# A nanobody against a PAS domain-containing protein from Euzebyales

## The chemical problem

The target is a PAS domain-containing protein from Euzebyales, and the binder is a nanobody, a single antibody domain that reaches its target mainly through three loops: CDR1, CDR2 and CDR3. The site is mixed. Greasy and aromatic side chains sit beside an acid, several arginines and a pair of histidines, and strands and loops offer exposed backbone. A binder must cover the greasy parts while giving the charged and polar groups suitable partners. The structures and binding effects described here are all computed; none has been measured.

Residues are numbered sequentially along each chain shown, not by an antibody numbering scheme.

Target sequence: MRSPRRGVGPRPLSLHERKMMSGASRPDGGGTAVVIVDRRWKVTHVSPRFTELLGWPPELVSGRSLADLAHPDDQGGFQAALHELDLLGFASLDCRVCHHTGGWWRLAGTMTGHQQLMTLLCEVQPQD

Starting binder, the first baseline: EVQLVESGGGLVQAGGSLRLSCVASGITFGMKLAAWYRQPPGNERDWVATIWGDDTDYADSVKGRFTVSRDNAKNTLYLQMNSLEPEDTATYYCWDRRNDIWGQGTLVTVSS

A model of the two together, with the target as the first chain:
Amino acid sequence: MRSPRRGVGPRPLSLHERKMMSGASRPDGGGTAVVIVDRRWKVTHVSPRFTELLGWPPELVSGRSLADLAHPDDQGGFQAALHELDLLGFASLDCRVCHHTGGWWRLAGTMTGHQQLMTLLCEVQPQD
Amino acid sequence: EVQLVESGGGLVQAGGSLRLSCVASGITFGMKLAAWYRQPPGNERDWVATIWGDDTDYADSVKGRFTVSRDNAKNTLYLQMNSLEPEDTATYYCWDRRNDIWGQGTLVTVSS
């Protein structure tokens, strides 16, 4: 029998999860972010909204791979996006990324390339 | 599959030290991005420390007092906590990004 789930055992709810469960919060907790990466997905820039939504300080994420934040089941989308970018000049990325305090958020957007850098314009929103 | 088990929590006087361990059990384990979080009683979960490849980072409140490290051969993540303060009282959790799993938590209580 395969292991049925991840995140086993009790864990505290994140701030975001509590907002989702309150019923008094506005239903839309997301926003638009910009991420600039190199061809190895190393982050060179995140917009302030990225930090506001996902909690990662820019100095912690800078120089690290955006793929390291992504859900293990979504890793294949990163290679596919590079291939698509090389073929078409633009690509889509739609993955779950971890929040700094835990939990998964959806990051979905369009990438374009310029020289050695890629710009991802994305929606970032809570994942249920 | 993989389970994470924290240990090393307990009751300690202010100024004391504890070393927490997070041991992975199972046949598949990844520790490239892993972290310690804590939840003080009645409060939200707070980030404590991250190990990301060979780099480490810490919340300002624990910088200089806490050290995260790992032993890949033992599939173990450590949190060395020195100069403990009552405000460090919390349940401490480890998290492993590759497997997206959390431990059950280990309670640390710091008395004055």

In the starting model, binder W52 in CDR2 lies against the target's W56, R64, D68 and L69. Binder K32 and D55 form salt bridges with the target's D68 and R64. In CDR3, binder W95 and R97 cover the target's C98 and W104, and R97 also hydrogen-bonds to the backbone of D68 and A70.

## The tip of CDR3

The first candidate carries one mutation, R98S, in CDR3. The model suggests that R98S leaves affinity for the target higher than before, so it becomes the baseline. Arginine only grazes the target's P72, and serine does the same. The gains are nearby: binder D100 now hydrogen-bonds to the target's H71 and touches P72, while binder L33 reaches L69. Perhaps the smaller, uncharged side chain lets the loop settle more closely.

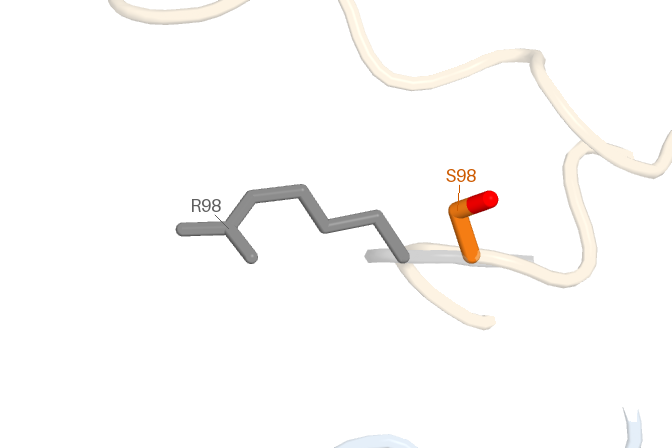
Close-up of R98S, with the old side chain in gray and the new one in orange; no target residue, which would be blue, is close enough to be drawn. Each close-up shows one of several predicted models, with close polar atoms joined by dashes; the discussion ignores those that don't recur across predictions.

The next candidate combines D54R in CDR2 with S98A, N99L and D100Y in CDR3. The predicted effect of this set on target engagement is a large reduction relative to the baseline, which stays. Before the change, binder D54 grazes the target's R64, S98 and N99 graze P72, and D100 bonds to H71 and rests on P72 and W104. Afterwards the model finds no dependable placement, so no new contacts can be read. Losing the acid at 100 may contribute, but four mutations arrive together.

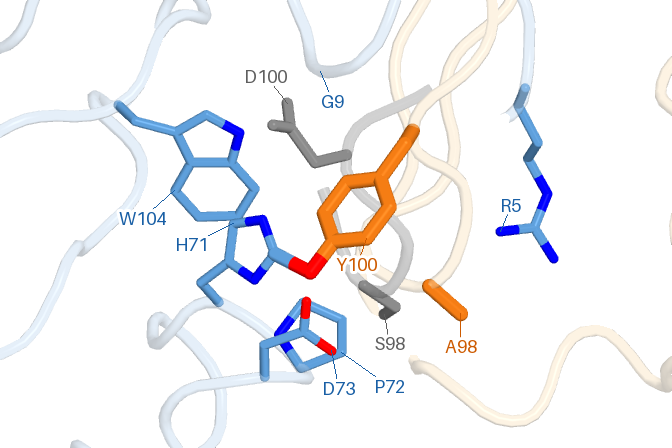
Close-up of D100Y and S98A near the target's H71, P72 and W104.

Another candidate carries D54N, S98H, N99D and D100E. Together they are expected to weaken binding greatly, and the baseline stays. Binder H98 now rests on the target's P72, and E100 keeps the hydrogen bond to H71 but gives up P72 and W104. The binder shifts, and K32, L33 and R45 each lose a packing contact. Glutamate has aspartate's charge but is longer, which may disturb a tight fit; the other mutations could matter as much.

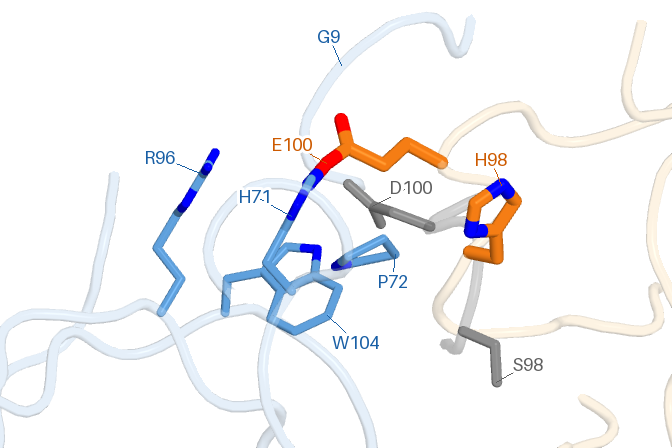
Close-up of D100E and S98H near the target's H71, P72 and W104.

## Where CDR2 and CDR3 share the surface

This candidate pairs T50F in CDR2 with R97K and D100E in CDR3. With these mutations, binding is predicted to come out far weaker than for the baseline, which is kept. Binder T50 had rested on the target's W56, R97 had held the backbone of D68 and A70, and D100 had bonded to H71. The new model gives no reliable view of any of them. Phenylalanine is much bulkier than threonine and may crowd W56, though the set cannot show which mutation does the harm.

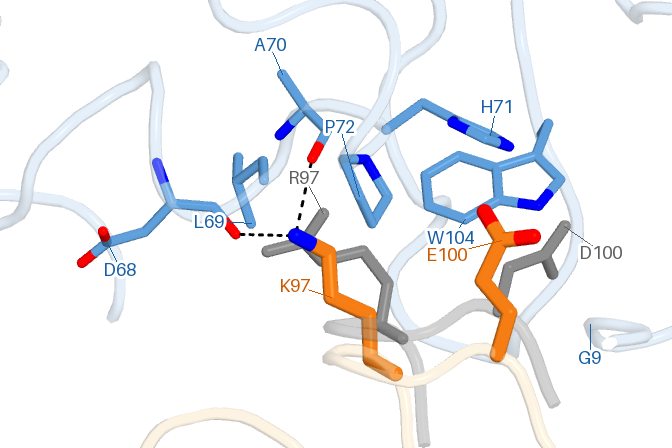
Close-up of R97K and D100E near the target's D68, A70, H71 and W104.

The following candidate carries M31F in CDR1, D55S and D57S in CDR2, and R97K in CDR3. Once these are in the sequence, affinity is predicted to be higher, and the candidate becomes the baseline. Binder S55 replaces a salt bridge to the target's R64 with a hydrogen bond, S57 keeps the bond to H100, and K97 still holds the backbone of D68 and A70. Residue 31 has no steady contact either way. The binder shifts and R45 and Y93 lose packing, so the contacts do not explain the gain.

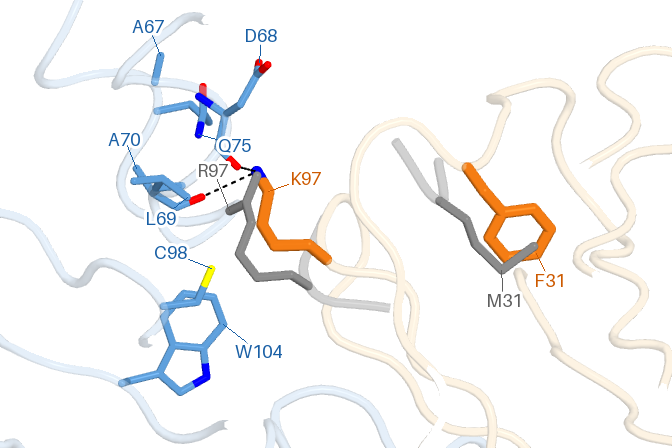
Close-up of R97K and M31F near the target's D68, A70, C98 and W104.

## The CDR2 turn and its neighbors

Here G53R is the only mutation, in CDR2. The model suggests that G53R leaves affinity for the target far lower than before, and the baseline stays. This is instructive, because the contacts look attractive: binder R53 forms a salt bridge with the target's D68, and binder D54 forms one with R64. But the binder shifts, and Y37 loses its packing on G102. Glycine has no side chain, so a long arginine may force a less favorable placement that the new charge pairs do not repay.

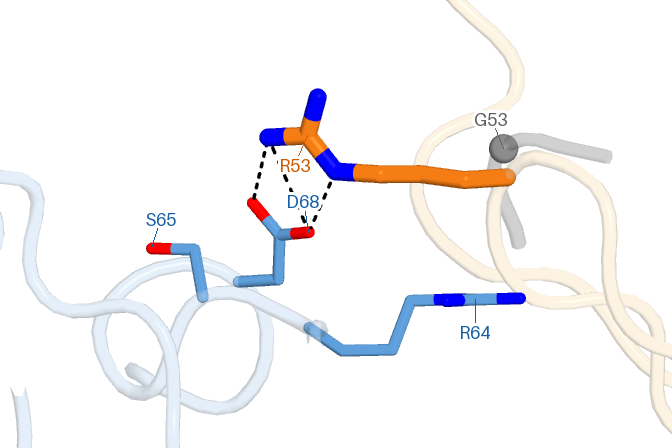
Close-up of G53R near the target's R64 and D68.

A further candidate carries K32Y in CDR1 with W52F and S57T in CDR2. The predicted effect on target engagement is an improvement relative to the baseline, and these mutations are carried forward. Binder Y32 trades the salt bridge with the target's D68 for a hydrogen bond to R64, while still touching D68. F52 gives up V61 and a hydrogen bond to D68 but keeps its packing on W56, R64, D68 and L69. T57 keeps its bond to H100 and now packs on it too, as does binder T50, which also bonds to that residue's backbone. Threonine's extra methyl group may help at 57; the shares of the three mutations remain unknown.

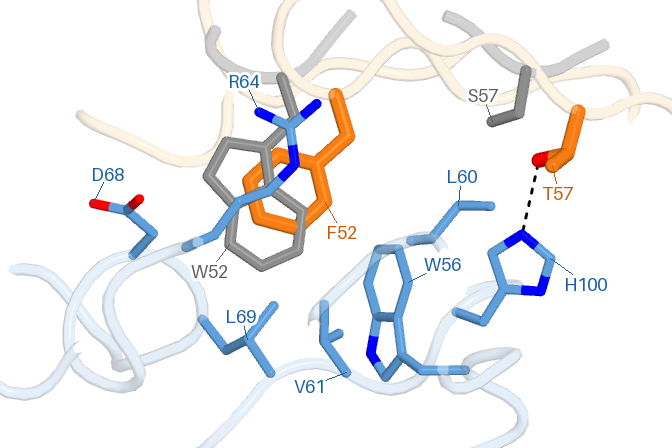
Close-up of W52F and S57T near the target's W56, R64, D68, L69 and H100.

## Changes spread across the loops

This candidate combines L33R in CDR1, T50S and S55I in CDR2, and D100V in CDR3. Together they are expected to weaken binding greatly, so the baseline stays. In the baseline, binder L33 covers the target's W56, T50 touches W56 and H100, S55 bonds to R64, and D100 bonds to H71. The model no longer places the binder with confidence. Valine's side chain cannot form hydrogen bonds, so losing the link to H71 is one plausible factor among four.

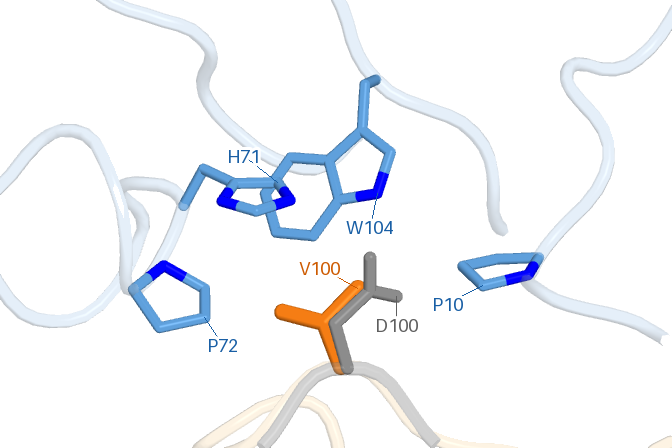
Close-up of D100V near the target's P10, H71, P72 and W104, with the variant laid onto the earlier design's pose.

The next set is S55M in CDR2 with K97Q and D100M in CDR3. With it, binding is predicted to come out far weaker than for the baseline, which is retained. Binder M55 packs on the target's W56, L60 and R64 but loses its hydrogen bond. Q97 moves to G102, G103 and W104, leaving the backbone of D68 and A70, and M100 no longer bonds to H71. The binder shifts, and new contacts elsewhere do not compensate. The loss of polar links in CDR3 may matter, but no single mutation can be blamed.

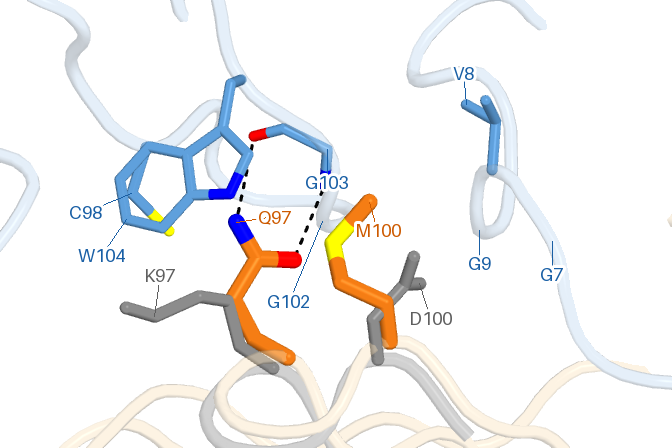
Close-up of K97Q and D100M near the target's G9, G102, G103 and W104, with the old binder laid onto the new pose.

Another candidate carries T50Y and F52D in CDR2 and W95L in CDR3. Once these are in the sequence, affinity is predicted to be far lower, and the baseline stays. Binder F52 had covered the target's W56 and L69, and W95 had covered P10, C98 and W104. No trustworthy placement emerges for the variant. Aspartate cannot supply the greasy, aromatic surface of F52, a likely contributor, though T50Y and W95L are not separated from it.

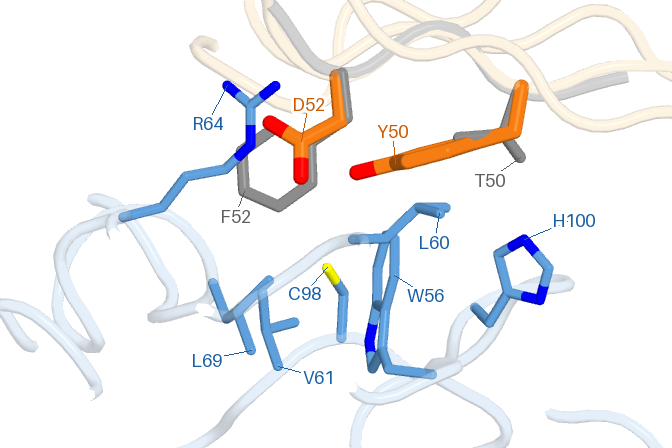
Close-up of F52D and T50Y near the target's W56, R64, L69 and H100, with the variant laid onto the earlier design's pose.

This candidate combines S55D and T57S in CDR2 with K97H in CDR3. The model suggests that the set leaves affinity for the target far lower than before, and the baseline is unchanged. Binder D55 regains a salt bridge with the target's R64 and touches L60. Yet S57 loses its packing on H100, H97 keeps the backbone of A70 but not of D68, and binder L33 and T50 both let go of W56. Histidine is shorter than lysine, which may explain its reduced reach; the total effect cannot be divided up.

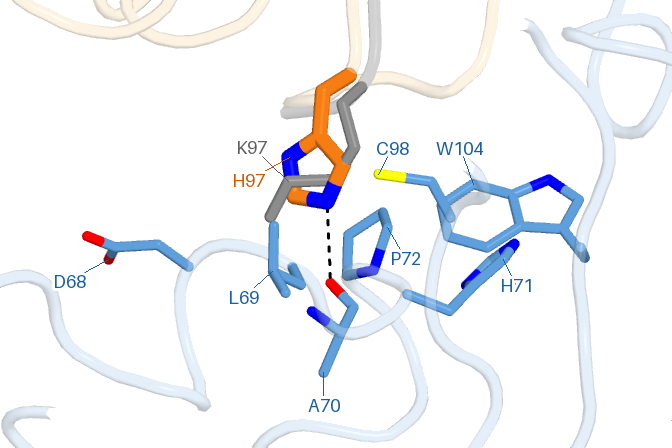
Close-up of K97H near the target's D68, A70 and W104.

The next mutations are Y32F and L33F in CDR1 and G53R in CDR2. The predicted effect on target engagement is a large reduction relative to the baseline, which stays. Binder Y32 had bonded to the target's R64, and L33 had packed on W56; the variant has no placement clear enough to compare. G53R alone was also predicted to be far worse, so it may account for much of this drop, but the two CDR1 mutations remain untested separately.

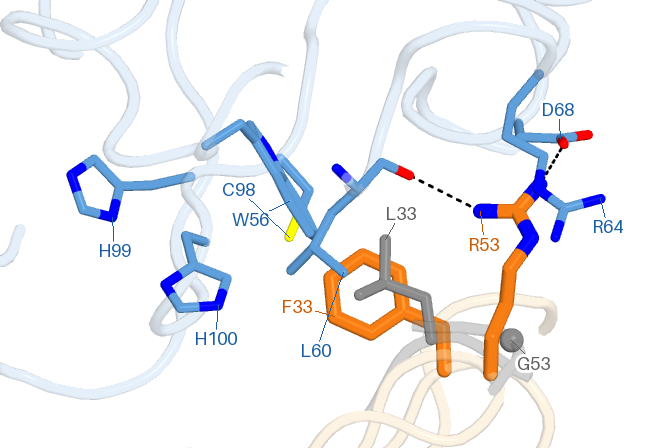
Close-up of L33F and G53R near the target's W56, R64, D68 and H100.

## The center of the binding surface

T50L, in CDR2, now stands alone. It is expected to weaken binding greatly, and the baseline stays. Binder T50 touches the target's W56 and H100 and uses its side chain to bond to the backbone of H100. Leucine's side chain cannot make that bond, a likely reason for the drop, although the variant's placement is too uncertain to confirm it.

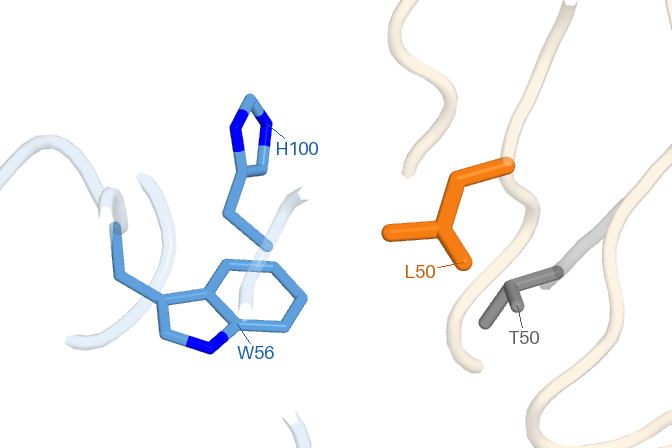
Close-up of T50L near the target's W56 and H100.

F52Y, also in CDR2, changes one aromatic ring for another. With F52Y, binding is predicted to come out about equal to the baseline, which therefore stays. Binder Y52 keeps every contact F52 had and adds a hydrogen bond to the target's D68, while W102 loses its touch on V8. The added polar contact may be offset by the cost of taking a polar group out of water.

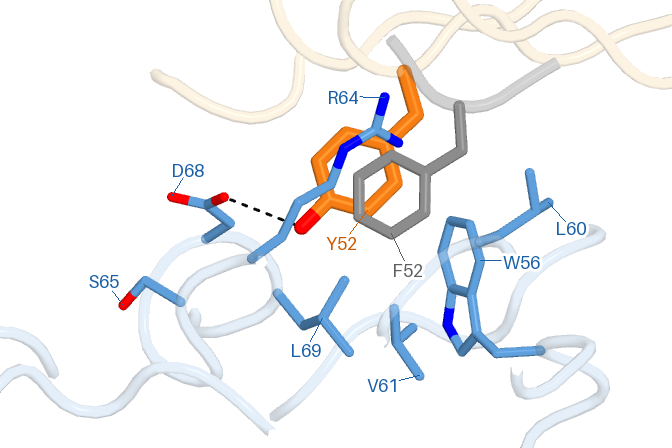
Close-up of F52Y near the target's W56, R64, D68 and L69.

L33N is a single mutation in CDR1. Once L33N is in the sequence, affinity is predicted to be far lower, and the baseline remains. Binder L33 packs on the target's W56. Asparagine is polar and offers less greasy surface to that ring, which probably hurts, though the model settles on no clear placement.

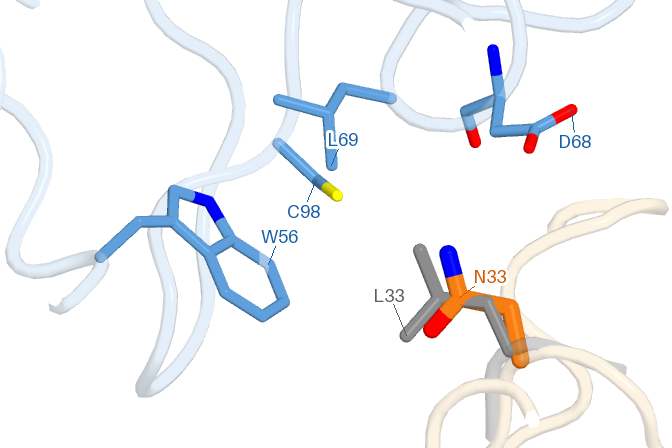
Close-up of L33N near the target's W56, L69 and C98, with the variant laid onto the earlier design's pose.

D100I, in CDR3, is also tested by itself. The model suggests that D100I leaves affinity for the target far lower than before, so the baseline is kept. Binder I100 still packs on the target's P72 and touches H71, but the hydrogen bond to H71 and the contact with W104 are gone. The binder shifts, and T50 loses its packing on H100. Isoleucine cannot replace aspartate's polar link, the likeliest reason.

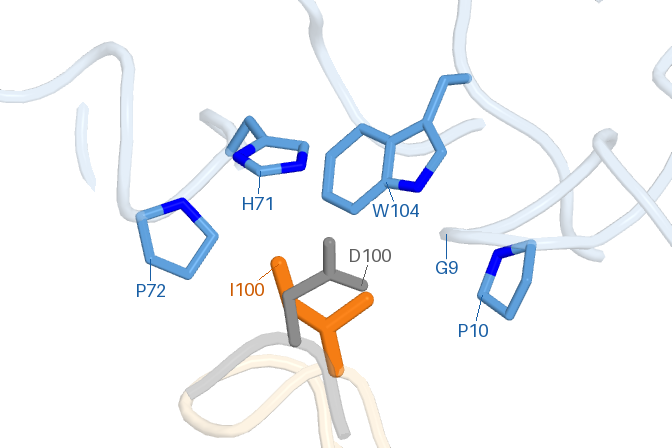
Close-up of D100I near the target's H71, P72 and W104.

## The best design and what this target wants

The best design overall is the candidate that introduced K32Y, W52F and S57T on top of the earlier gains. It is predicted to bind far better than the start, from which it differs by M31F, K32Y, W52F, D55S, D57T, R97K and R98S.

Final binder: EVQLVESGGGLVQAGGSLRLSCVASGITFGFYLAAWYRQPPGNERDWVATIFGDSTTYADSVKGRFTVSRDNAKNTLYLQMNSLEPEDTATYYCWDKSNDIWGQGTLVTVSS

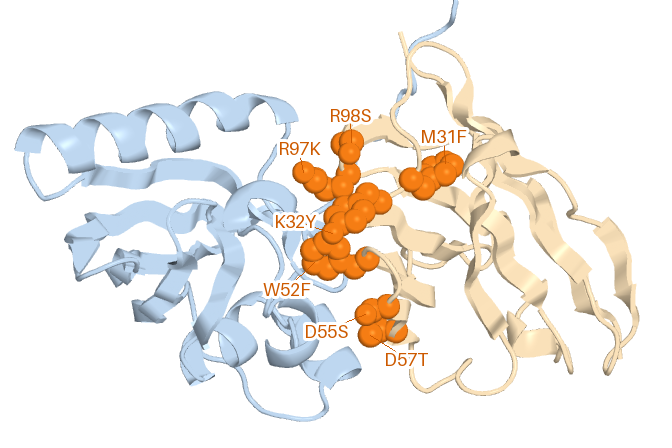
The whole final complex, with the target in pale blue, the binder in pale orange, and the side chains that differ from the start as orange spheres.

The predictions favor a greasy side chain at binder position 33, against the target's W56, and an aromatic one at 52, across W56, R64, D68 and L69. Phenylalanine and tyrosine come out alike at 52. They favor threonine at 50, where leucine alone is costly and every set that replaces threonine also fares far worse. Glycine is favored at 53, even over an arginine that gains a salt bridge.

In CDR3, they favor aspartate at 100, facing the target's H71, P72 and W104. Isoleucine alone is costly there, and glutamate, tyrosine, valine and methionine appear only in sets that fare far worse. Serine at 98 improves on arginine.

Other lessons are less certain because the mutations came together. Tyrosine at 32, serine at 55, threonine at 57 and lysine at 97 all belong to the best design, but none was isolated. Lysine at 97 keeps the links to the backbone of D68 and A70, which glutamine loses and histidine only partly retains. W95 covers C98 and W104, and its replacement was tried only alongside others.

What the predictions advise against is trading this fitted mix of greasy and polar contacts for bulk or extra charge. A new salt bridge, or more packing at one position, does not make up for a binder that shifts out of place.